Side-chain replacements in an antibody against a thioesterase

The target is a thioesterase from Alphaproteobacteria.

Target sequence: MSDMRETFRGIVLPGQCDHFGHLNVRYYAHFFDDGAFHLWSLFGYSLRDMRAQGFHTVVAHTATDYLRELIAGDLFVIRGAFIHLGTKSVRYRQEMWHADTGDLHARQEGVEVFFDPDTRAARALPDAVRATIAPHVVRSPAGQNN

Starting antibody Fv, with each chain numbered sequentially: VH: QVQLQESGPGLVKPSETLSLTCTVSGFSIKYQYWHWVRQAPGKGLEWLGVIDDTDLTQYNTPFTSRLTISVDTSKNQFSLKLSSVTAADTAVYYCARSQFGAFDHWGQGTLVTVSS VL: EIVLTQSPDFQSVTPKEKVTITCRASQSVSNYLHWYQQKPDQSPKLLIKHATTLHSGIPSRFSGSGSGTDFTLTINSLEAEDAATYYCQQEYGTPITFGQGTKLEIK

Backbone model:
């Protein structure tokens, strides 16, 4: 929580809402996906950087909890952090907060797997990526902070 | 339908190793957080530890020297070994899944008695 | 270790009454607090997650409130099937801990 970085800000538009006037679940996924790209970019790994360094990631798993509804005109902030580094994967958490009320509206976890684009096979994290991210990993399964 | 089922011996002799397996059915064990929780007769719930399929493990402090939790993704199972047991380890043992720190699925529990 | 202290330990209640159970944490756990119901000889069942969010399939007579150190589980209009032991649980800090439990009986 304390090491969570802001990765995205937005406003809920009327066209993004369902027939009850609440942000459609697909747009939670859109905004979290945008947030995940910005999280990578904060550590110097935009899609352009990954391509230049010869690796890619793909999303292998996501899970989302929807805690409070958002309506048109609501301002939101996404914050994210990496929570675990595996041999061939990373796990991250993202949180969507209302910018005005400070309420937590949604939580997401994601797993991305590293791929070599030439062999099309899963690969270990590049040493440079692990070294860059490891100091900033926030523990999640048993708690976020001491 | 996600289901968790504990299996293993219900009686273990003092000083021996308690060994349990949780079989997960209804979906893959991958990308989830898997826990062991126990409850001594007439007592409250005690968390033992957690594992996932990316080699993340954490154990409750009193158990760090005696507890091993492991996962076998090919069998969709995770397991518990608790060495050097005493009568104080008599309890119902539950396996459970957590999502965002809440235990949303539990096995039915299995009583393990430590007795001569 | 974060200690969760529930109150009361035991309560005998009349059907249709409002019941309140409290959980106090020894330090702030933010909203990382969850509530469970356990009937005799059964596994715990998740009721409330993240202090206030009703878990899927749980009757609306259950509700949760609070944040930080002080949390409340409320049962509006108690039903006979609600006789059980209730636990709070935090996952803010390691180790994960549970409250000592609150047993509700029907009068």
């Amino acid at each position: 929580m304390s090491d969570m970085r802001e990765t995205f800000r937005g406003i809920v538009l009327p066209g993004q809402c369902d027939h009850f006037g609440h942000l459609n679940v697909r747009y939670y996924a859109h905004f979290f996906d945008d947030g995940a790209f910005h999280l990578w970019s904060l550590f110097g790994y935009s899609l352009r950087d990954m391509r230049a360094q010869g690796f890619h990631t793909v999303v292998a798993h996501t899970a989302t909890d929807y805690l409070r509804e958002l309506i048109a005109g609501d301002l939101f902030v996404i914050r994210g952090a990496f929570i675990h580094l595996g041999t061939k994967s990373v796990r991250y958490r993202q949180e969507m907060w209302h910018a005005d009320t400070g309420d937590l509206h949604a939580r997401q976890e994601g797993v991305e797997v590293f791929f070599d684009p030439d062999t099309r096979a899963a690969r270990a994290l590049p040493d440079a990526v692990r070294a860059t991210i490891a100091p900033h990993v926030v523990r999640s399964p048993a708690g976020q902070n001491n | 339908q996600v289901q968790l089922q504990e299996s293993g011996p219900g009686l273990v002799k003092p000083s021996e190793t308690l060994s349990l397996t949780c079989t997960v059915s209804g979906f893959s064990i991958k990308y989830q957080y898997w826990h062991w929780v126990r409850q001594a007769p007439g007592k409250g719930l005690e968390w033992l530890g957690v594992i996932d399929d990316t080699d993340l493990t954490q154990y409750n402090t009193p158990f760090t020297s005696r507890l091993t939790i492991s996962v076998d993704t090919s069998k969709n199972q995770f397991s518990l070994k608790l060495s050097s047991v005493t009568a104080a380890d008599t309890a119902v043992y539950y396996c459970a899944r957590s999502q965002f720190g809440a235990f949303d699925h539990w096995g039915q529990g299995t009583l393990v008695t430590v007795s001569s | 270790e974060i200690v969760l202290t529930q109150s009361p330990d035991f309560q005998s209640v009349t059907p249709k009454e409002k019941v309140t159970i409290t959980c106090r944490a020894s330090q702030s756990v933010s909203n990382y607090l969850h509530w469970y119901q356990q009937k005799p000889d059964q596994s715990p069942k998740l009721l409330i997650k993240h202090a206030t969010t009703l878990h899927s399939g749980i009757p609306s007579r259950f509700s949760g409130s609070g944040s930080g150190t002080d949390f409340t589980l409320t049962i509006n209009s108690l039903e006979a099937e609600d006789a059980a032991t209730y636990y709070c649980q935090q996952e803010y800090g390691t180790p994960i801990t549970f409250g000592q439990g609150t047993k509700l009986e029907i009068k």

All structures and binding effects described here are predicted by computation, and none has been measured.

The first candidate changes heavy-chain phenylalanine 100 to aspartate, in CDR-H3, and is expected to be a far weaker binder. In the starting design, the ring lies against two stretches of target strand, Ala63 to Asp65 and Arg107 to Glu109. With aspartate, the antibody cannot be placed reliably. The likely cost is the loss of a broad nonpolar surface, together with a negative charge brought near target Asp65 and Glu109.

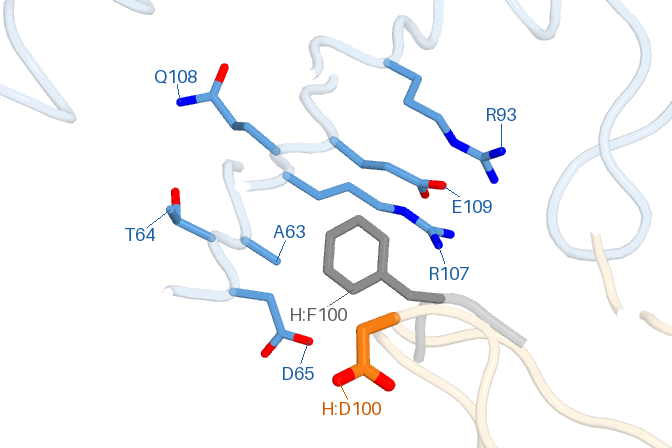
Heavy-chain phenylalanine 100 to aspartate, with the old side chain gray, the new one orange, and target residues including Asp65, Arg107 and Glu109 blue. Throughout, dashed lines are the polar contacts of just the one model drawn; the text follows the consensus of the predictions, so the two can differ.

The next candidate combines heavy-chain tyrosine 33 to alanine, in CDR-H1, with light-chain glycine 93 to asparagine, in CDR-L3. The pair is predicted to weaken binding greatly. Heavy-chain Tyr33 hydrogen bonds to target Arg91 and Glu109 and rests against Arg91 and Pro141, whereas light-chain Gly93 has no consistent contact. No dependable complex emerges. Losing the tyrosine is the likelier cause, although this candidate cannot separate the two effects.

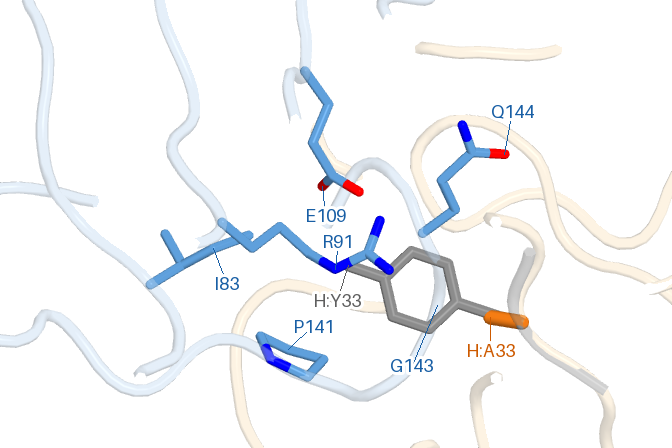
Heavy-chain tyrosine 33 to alanine, with target Arg91, Glu109 and Pro141.

Changing heavy-chain phenylalanine 100 to methionine is predicted to be damaging relative to the starting design. The binding arrangement becomes uncertain, so no new contacts can be assigned. Methionine is nonpolar, but its slender, flexible chain may settle less well than the ring against the target strands.

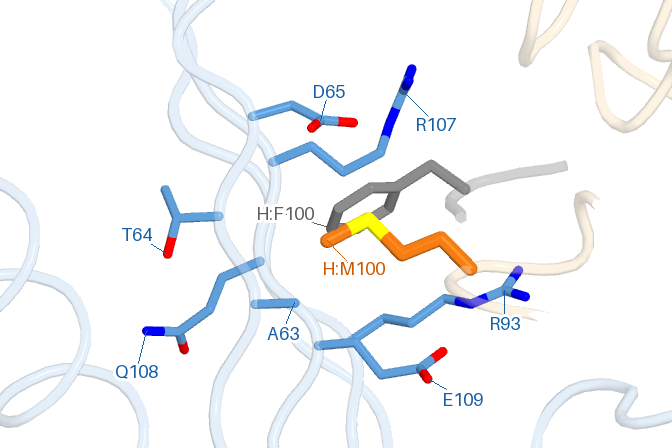
Heavy-chain phenylalanine 100 to methionine, with target Ala63 to Asp65 and Arg107 to Glu109.

A candidate changing heavy-chain tyrosine 33 to arginine is expected to be a weaker binder. Tyrosine's neutral hydroxyl can both donate and accept hydrogen bonds, which suits the oppositely charged target residues Arg91 and Glu109. Arginine would presumably attract one and repel the other, though the modelled complex is too uncertain to show this. The starting design remains the best design so far.

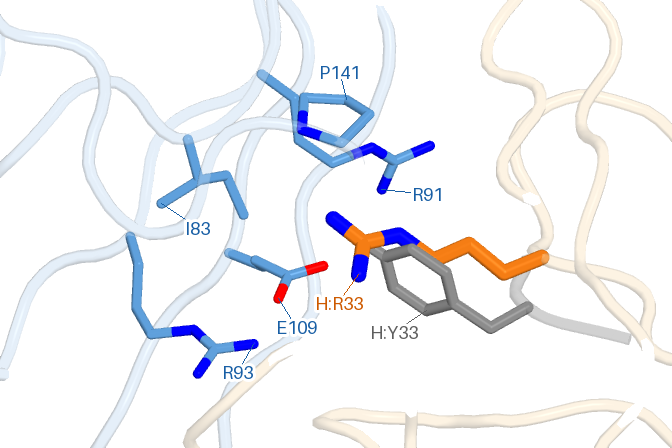
Heavy-chain tyrosine 33 to arginine, with target Arg91, Arg93 and Glu109.

In CDR-L3, light-chain isoleucine 96 to glutamate is predicted to strengthen binding. Isoleucine has no lasting contact with the target, and glutamate only grazes target Pro141. Elsewhere, light-chain Tyr32 gains packing against target Glu95, while heavy-chain Tyr33 stops packing against target Arg91 and heavy-chain Gln58 loses its hydrogen bond to the backbone of target Ala142. These contacts do not readily explain the gain. Light-chain Glu96 is carried forward.

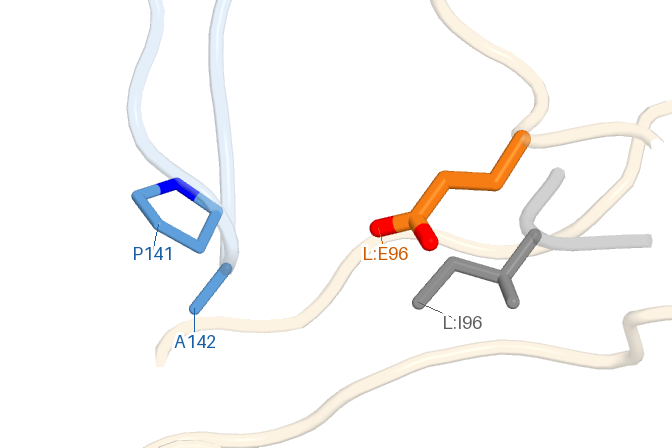
Light-chain isoleucine 96 to glutamate, with target Pro141 and Ala142.

On this new background, heavy-chain tyrosine 33 to phenylalanine is predicted to be severely damaging. The tyrosine here hydrogen bonds to target Glu109 and lies against Glu109, Pro141 and Ala142. Phenylalanine keeps the ring and lacks only the hydroxyl, yet the antibody no longer has a well-defined position. This suggests that the hydroxyl's hydrogen bonding matters and that aromatic bulk alone is insufficient.

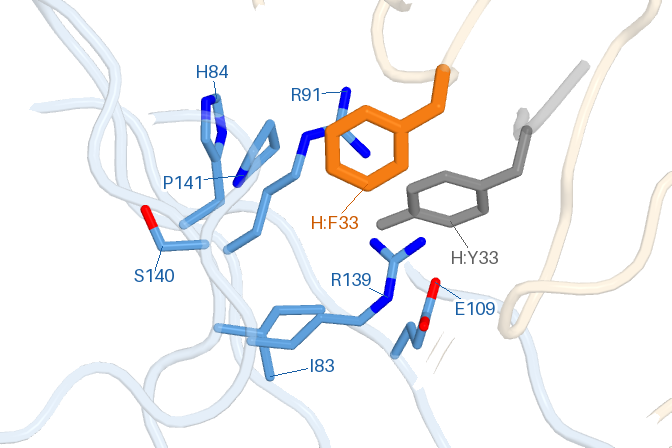
Heavy-chain tyrosine 33 to phenylalanine, with target Arg91, Glu109 and Pro141.

Another candidate pairs heavy-chain threonine 57 to glutamine, in CDR-H2, with light-chain glutamate 91 to tyrosine, in CDR-L3. It is expected to be a stronger binder than the best design so far. Heavy-chain Thr57 brushes target Ala142 and Gly143, while the glutamine has no persistent contact. Light-chain Glu91 forms a salt bridge with target Arg107 and a hydrogen bond from its own backbone to target Arg139. The tyrosine instead rests against target Pro141, a common pairing of aromatic and proline rings.

The antibody also shifts. Heavy-chain Tyr31 gains packing against target Ala60 and a hydrogen bond from its backbone to target Arg91, and heavy-chain Gln32 gains a hydrogen bond to target His61. In exchange, heavy-chain Asp53 loses a salt bridge with target Arg91, heavy-chain Leu56 leaves target Ala142, and the backbone of heavy-chain Phe100 no longer bonds to target Arg107. The benefit may come from this overall reseating, and neither replacement can be credited alone. Both are kept.

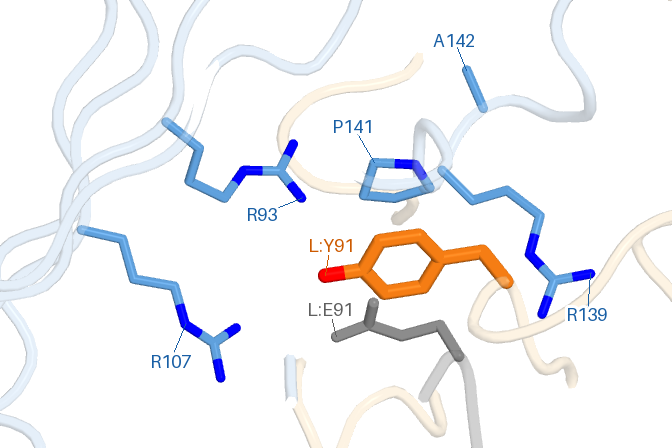
Light-chain glutamate 91 to tyrosine, with target Arg107, Arg139 and Pro141.

Heavy-chain tyrosine 33 to aspartate, together with heavy-chain glutamine 57 to tyrosine, is predicted to weaken binding sharply. Heavy-chain Tyr33 now both hydrogen bonds to and packs against target Arg91 and Glu109, while heavy-chain Gln57 has no regular partner. The candidate yields no trustworthy complex. Aspartate is probably too short to replace the tyrosine and may repel target Glu109, but the second replacement could also contribute.

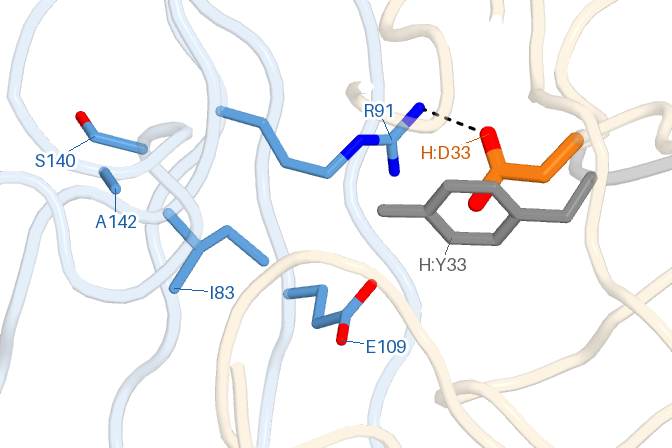
Heavy-chain tyrosine 33 to aspartate, with target Ile83, Arg91 and Glu109.

With heavy-chain phenylalanine 100 to arginine, the antibody is expected to be a much weaker binder. The ring's packing across the target strands gives way to an uncertain arrangement. Although target Asp65 and Glu109 are acidic, target Arg107 lies in the same patch. Since aspartate also fares poorly, the site seems to prefer nonpolar packing to a charge of either sign.

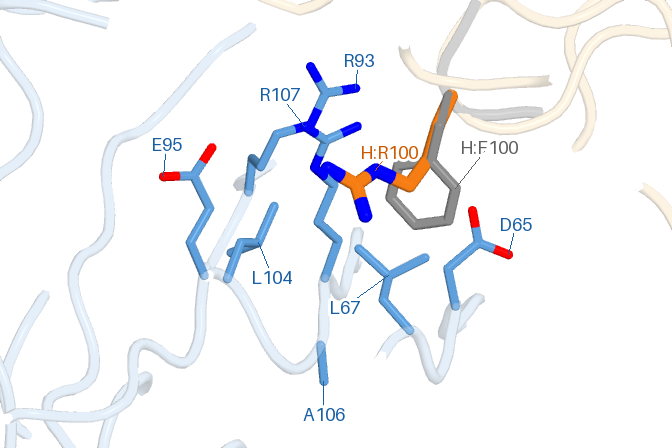
Heavy-chain phenylalanine 100 to arginine, laid onto the earlier design's pose, with target Asp65, Glu95 and Arg107.

In CDR-H2, heavy-chain threonine 54 to tyrosine is predicted to be highly damaging. The threonine's backbone hydrogen bonds to target His84. Tyrosine instead lies against target Lys88, Ser89 and Val113, and the antibody moves. Heavy-chain Asp55 gains packing against target Gly86 and hydrogen bonds to the backbones of target Lys88 and Ser89. However, heavy-chain Tyr31 loses its packing against target Ala60 and Val111 and its backbone hydrogen bond to target Arg91. The larger side chain apparently wins local contacts at the expense of more valuable ones.

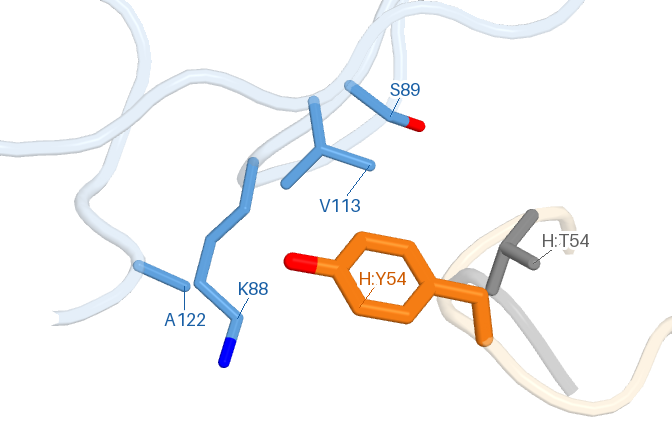
Heavy-chain threonine 54 to tyrosine, with the old binder laid onto the new pose beside target Lys88, Ser89 and Val113.

In the same loop, heavy-chain leucine 56 to asparagine is predicted to weaken binding. Both side chains rest against target His84, but neighbouring heavy-chain Asp55 loses its hydrogen bond to the backbone of target Thr87. A polar amide may cover the histidine less well than leucine does, leaving this loop less securely seated.

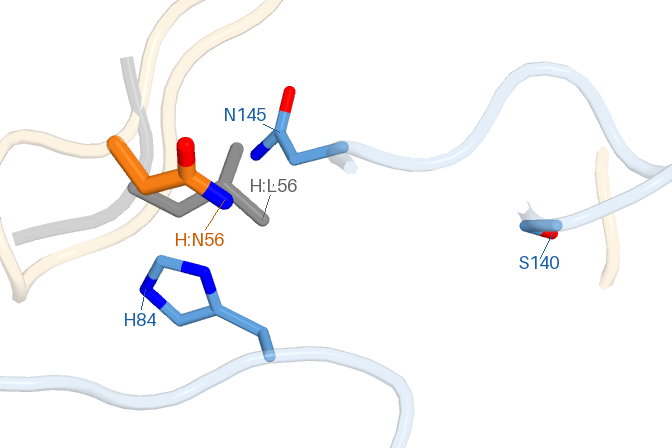
Heavy-chain leucine 56 to asparagine, with target His84, Ser140 and Asn145.

Heavy-chain tyrosine 33 to arginine, now made in the best design so far, is predicted to be damaging. This time the contacts can be examined. In place of tyrosine's hydrogen bonds and packing, arginine forms a salt bridge with target Glu109 but puts its positive charge close to target Arg91. Light-chain Tyr32 gains contact with target Pro141, and heavy-chain Gln99 loses contact with target Ala63. The salt bridge seems not to repay the repulsion and the lost ring.

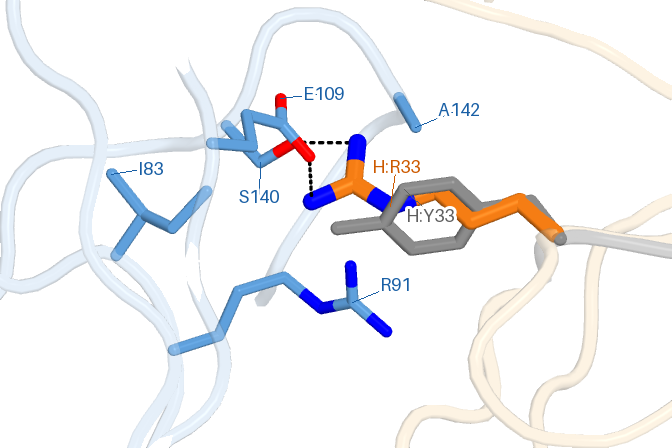
Heavy-chain tyrosine 33 to arginine, with target Ile83, Arg91 and Glu109.

The next candidate carries heavy-chain glutamine 58 to valine, in CDR-H2, and light-chain tyrosine 91 to arginine. It is expected to be a far weaker binder. Heavy-chain Gln58 only skims target Ala142, whereas valine packs against target Asn146. Light-chain Arg91 gives up the tyrosine's contact with target Pro141, bonding instead to the backbone of target Gly143 and lying against Gln144. Heavy-chain Gln99 loses its packing against target Ala63. Contacts near the target's possibly mobile chain end may be poor compensation, though the two replacements cannot be judged separately.

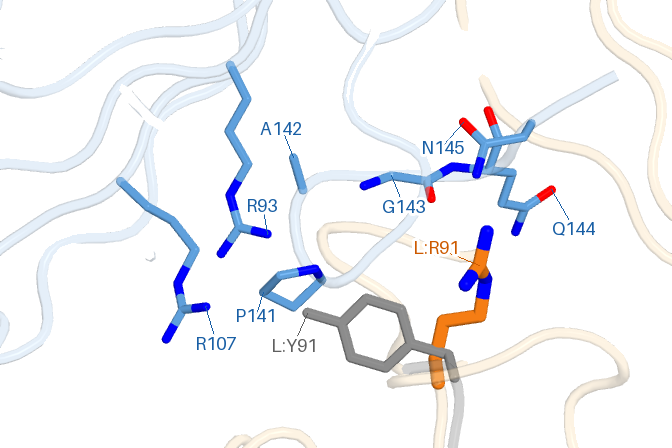
Light-chain tyrosine 91 to arginine, with target Pro141, Gly143 and Gln144.

Changing heavy-chain valine 50 to phenylalanine, in CDR-H2, is predicted to weaken binding greatly. Valine makes only glancing contact with target Ala142, and phenylalanine finds no stable partner on the target. The antibody shifts, losing the hydrogen bonds from the backbone of heavy-chain Thr54 to target His84 and from heavy-chain Asp55 to the backbone of target Thr87. The ring probably crowds its surroundings and displaces the loop.

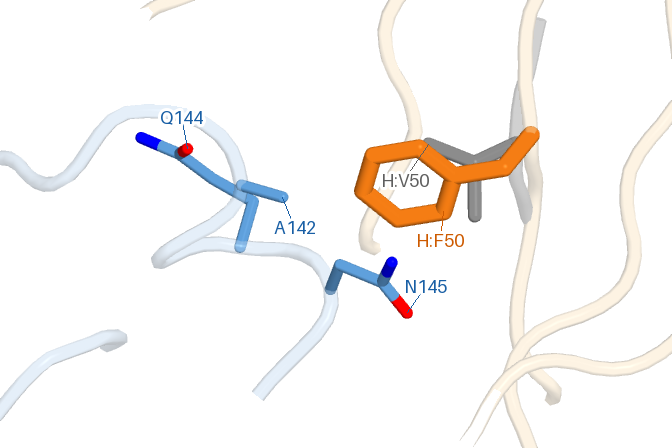
Heavy-chain valine 50 to phenylalanine, with target Ala142, Gln144 and Asn145.

Heavy-chain glutamine 58 to arginine is predicted to be very damaging. The glutamine's contact with target Ala142 is marginal, yet with arginine no reliable binding arrangement is found. The contacts do not account for so large an effect.

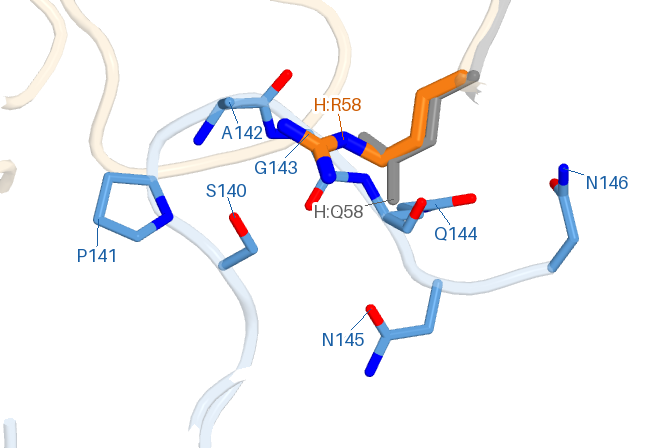
Heavy-chain glutamine 58 to arginine, laid onto the earlier design's pose, with target Ser140 to Asn146.

In CDR-H3, heavy-chain phenylalanine 100 to leucine is predicted to be advantageous. Leucine keeps the packing against target Thr64, Asp65, Arg107, Gln108 and Glu109, but no longer reaches Ala63. Heavy-chain Tyr33 also stops packing against target Glu109, as does light-chain His50 against target Arg107, so added contacts do not explain the gain. Perhaps a compact, branched side chain fits more comfortably than the ring while being less flexible than methionine, which was tried on a different background. Heavy-chain Leu100 joins the best design so far.

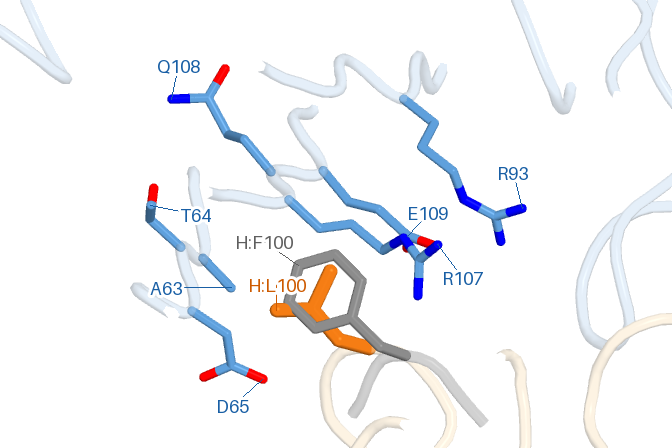
Heavy-chain phenylalanine 100 to leucine, with target Ala63 to Asp65 and Arg107 to Glu109.

In CDR-H1, heavy-chain tyrosine 31 to leucine is predicted to weaken binding severely. Tyrosine spans target Ala60, His61, Val111 and Val113, and its backbone hydrogen bonds to target Arg91. Leucine retains only the contacts with Ala60 and His61. As the antibody shifts, heavy-chain Asp55, heavy-chain Leu100 and light-chain Tyr32 gain packing against target Thr87, Ala63 and Glu95, respectively. But heavy-chain Tyr33 loses its hydrogen bond to target Glu109, light-chain Tyr91 loses one to target Arg107, and light-chain Thr53 leaves target Leu67. Leucine seems too small to span this patch, and the tyrosine stays.

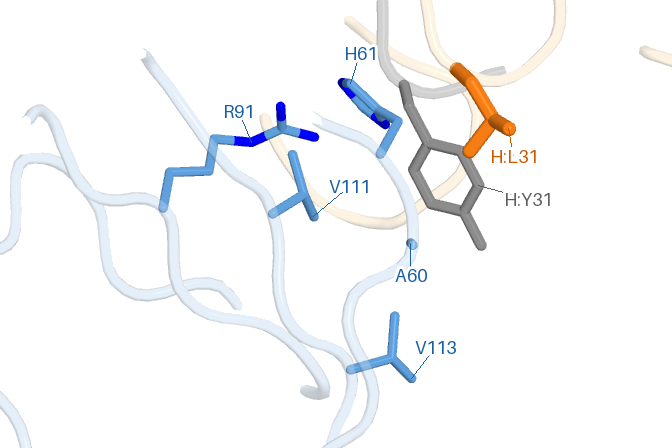
Heavy-chain tyrosine 31 to leucine, with target Ala60, His61, Arg91, Val111 and Val113.

The best design overall carries light-chain isoleucine 96 to glutamate, heavy-chain threonine 57 to glutamine, light-chain glutamate 91 to tyrosine and heavy-chain phenylalanine 100 to leucine. It is expected to be a far stronger binder than the starting design, and its interface is modelled with confidence.

Final sequence: VH: QVQLQESGPGLVKPSETLSLTCTVSGFSIKYQYWHWVRQAPGKGLEWLGVIDDTDLQQYNTPFTSRLTISVDTSKNQFSLKLSSVTAADTAVYYCARSQLGAFDHWGQGTLVTVSS VL: EIVLTQSPDFQSVTPKEKVTITCRASQSVSNYLHWYQQKPDQSPKLLIKHATTLHSGIPSRFSGSGSGTDFTLTINSLEAEDAATYYCQQYYGTPETFGQGTKLEIK

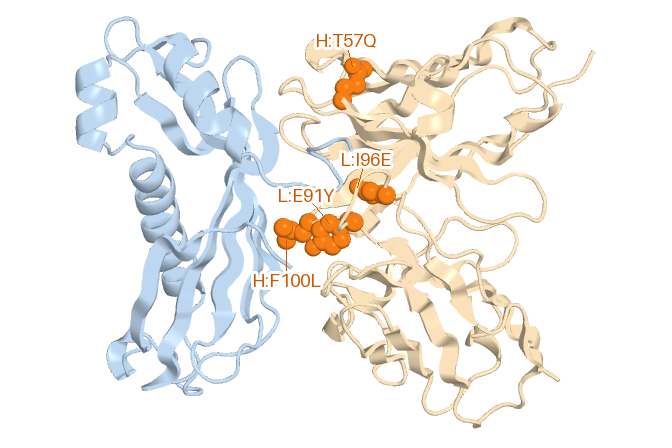
The whole final complex, with the target pale blue, the antibody pale orange and the side chains that differ from the start as orange spheres.

Against this target, the predictions favor three heavy-chain anchors on the strands. Position 31 is best served by a broad ring that reaches from target Ala60 and His61 to Val111 and Val113. Position 33 favors tyrosine, whose neutral hydroxyl can engage both target Arg91 and Glu109. Position 100 favors a well-fitting nonpolar side chain, with leucine ahead of phenylalanine, and phenylalanine ahead of methionine.

Around these anchors, the predictions favor nonpolar heavy-chain Leu56 against target His84, with heavy-chain Asp55 bonded to target Thr87. They also favor light-chain Glu96, for unclear reasons, and light-chain Tyr91 against target Pro141, whose benefit is seen only together with heavy-chain Gln57. The final model includes salt bridges from heavy-chain Asp52 to target Arg91 and from light-chain Lys49 to target Asp65, plus hydrogen bonds from light-chain Tyr32 to target Arg93 and Glu95 and from light-chain His50 to target Asp65 and Arg107, although no candidate tests these residues.

In the heavy chain, the predictions argue against charge at positions 33 and 100, removal of the hydroxyl at 33, a smaller side chain at 31, bulky rings at 50 and 54, and arginine at 58. They give little reason to pursue extra contacts with the target's loops when those come at the cost of contacts with its strands.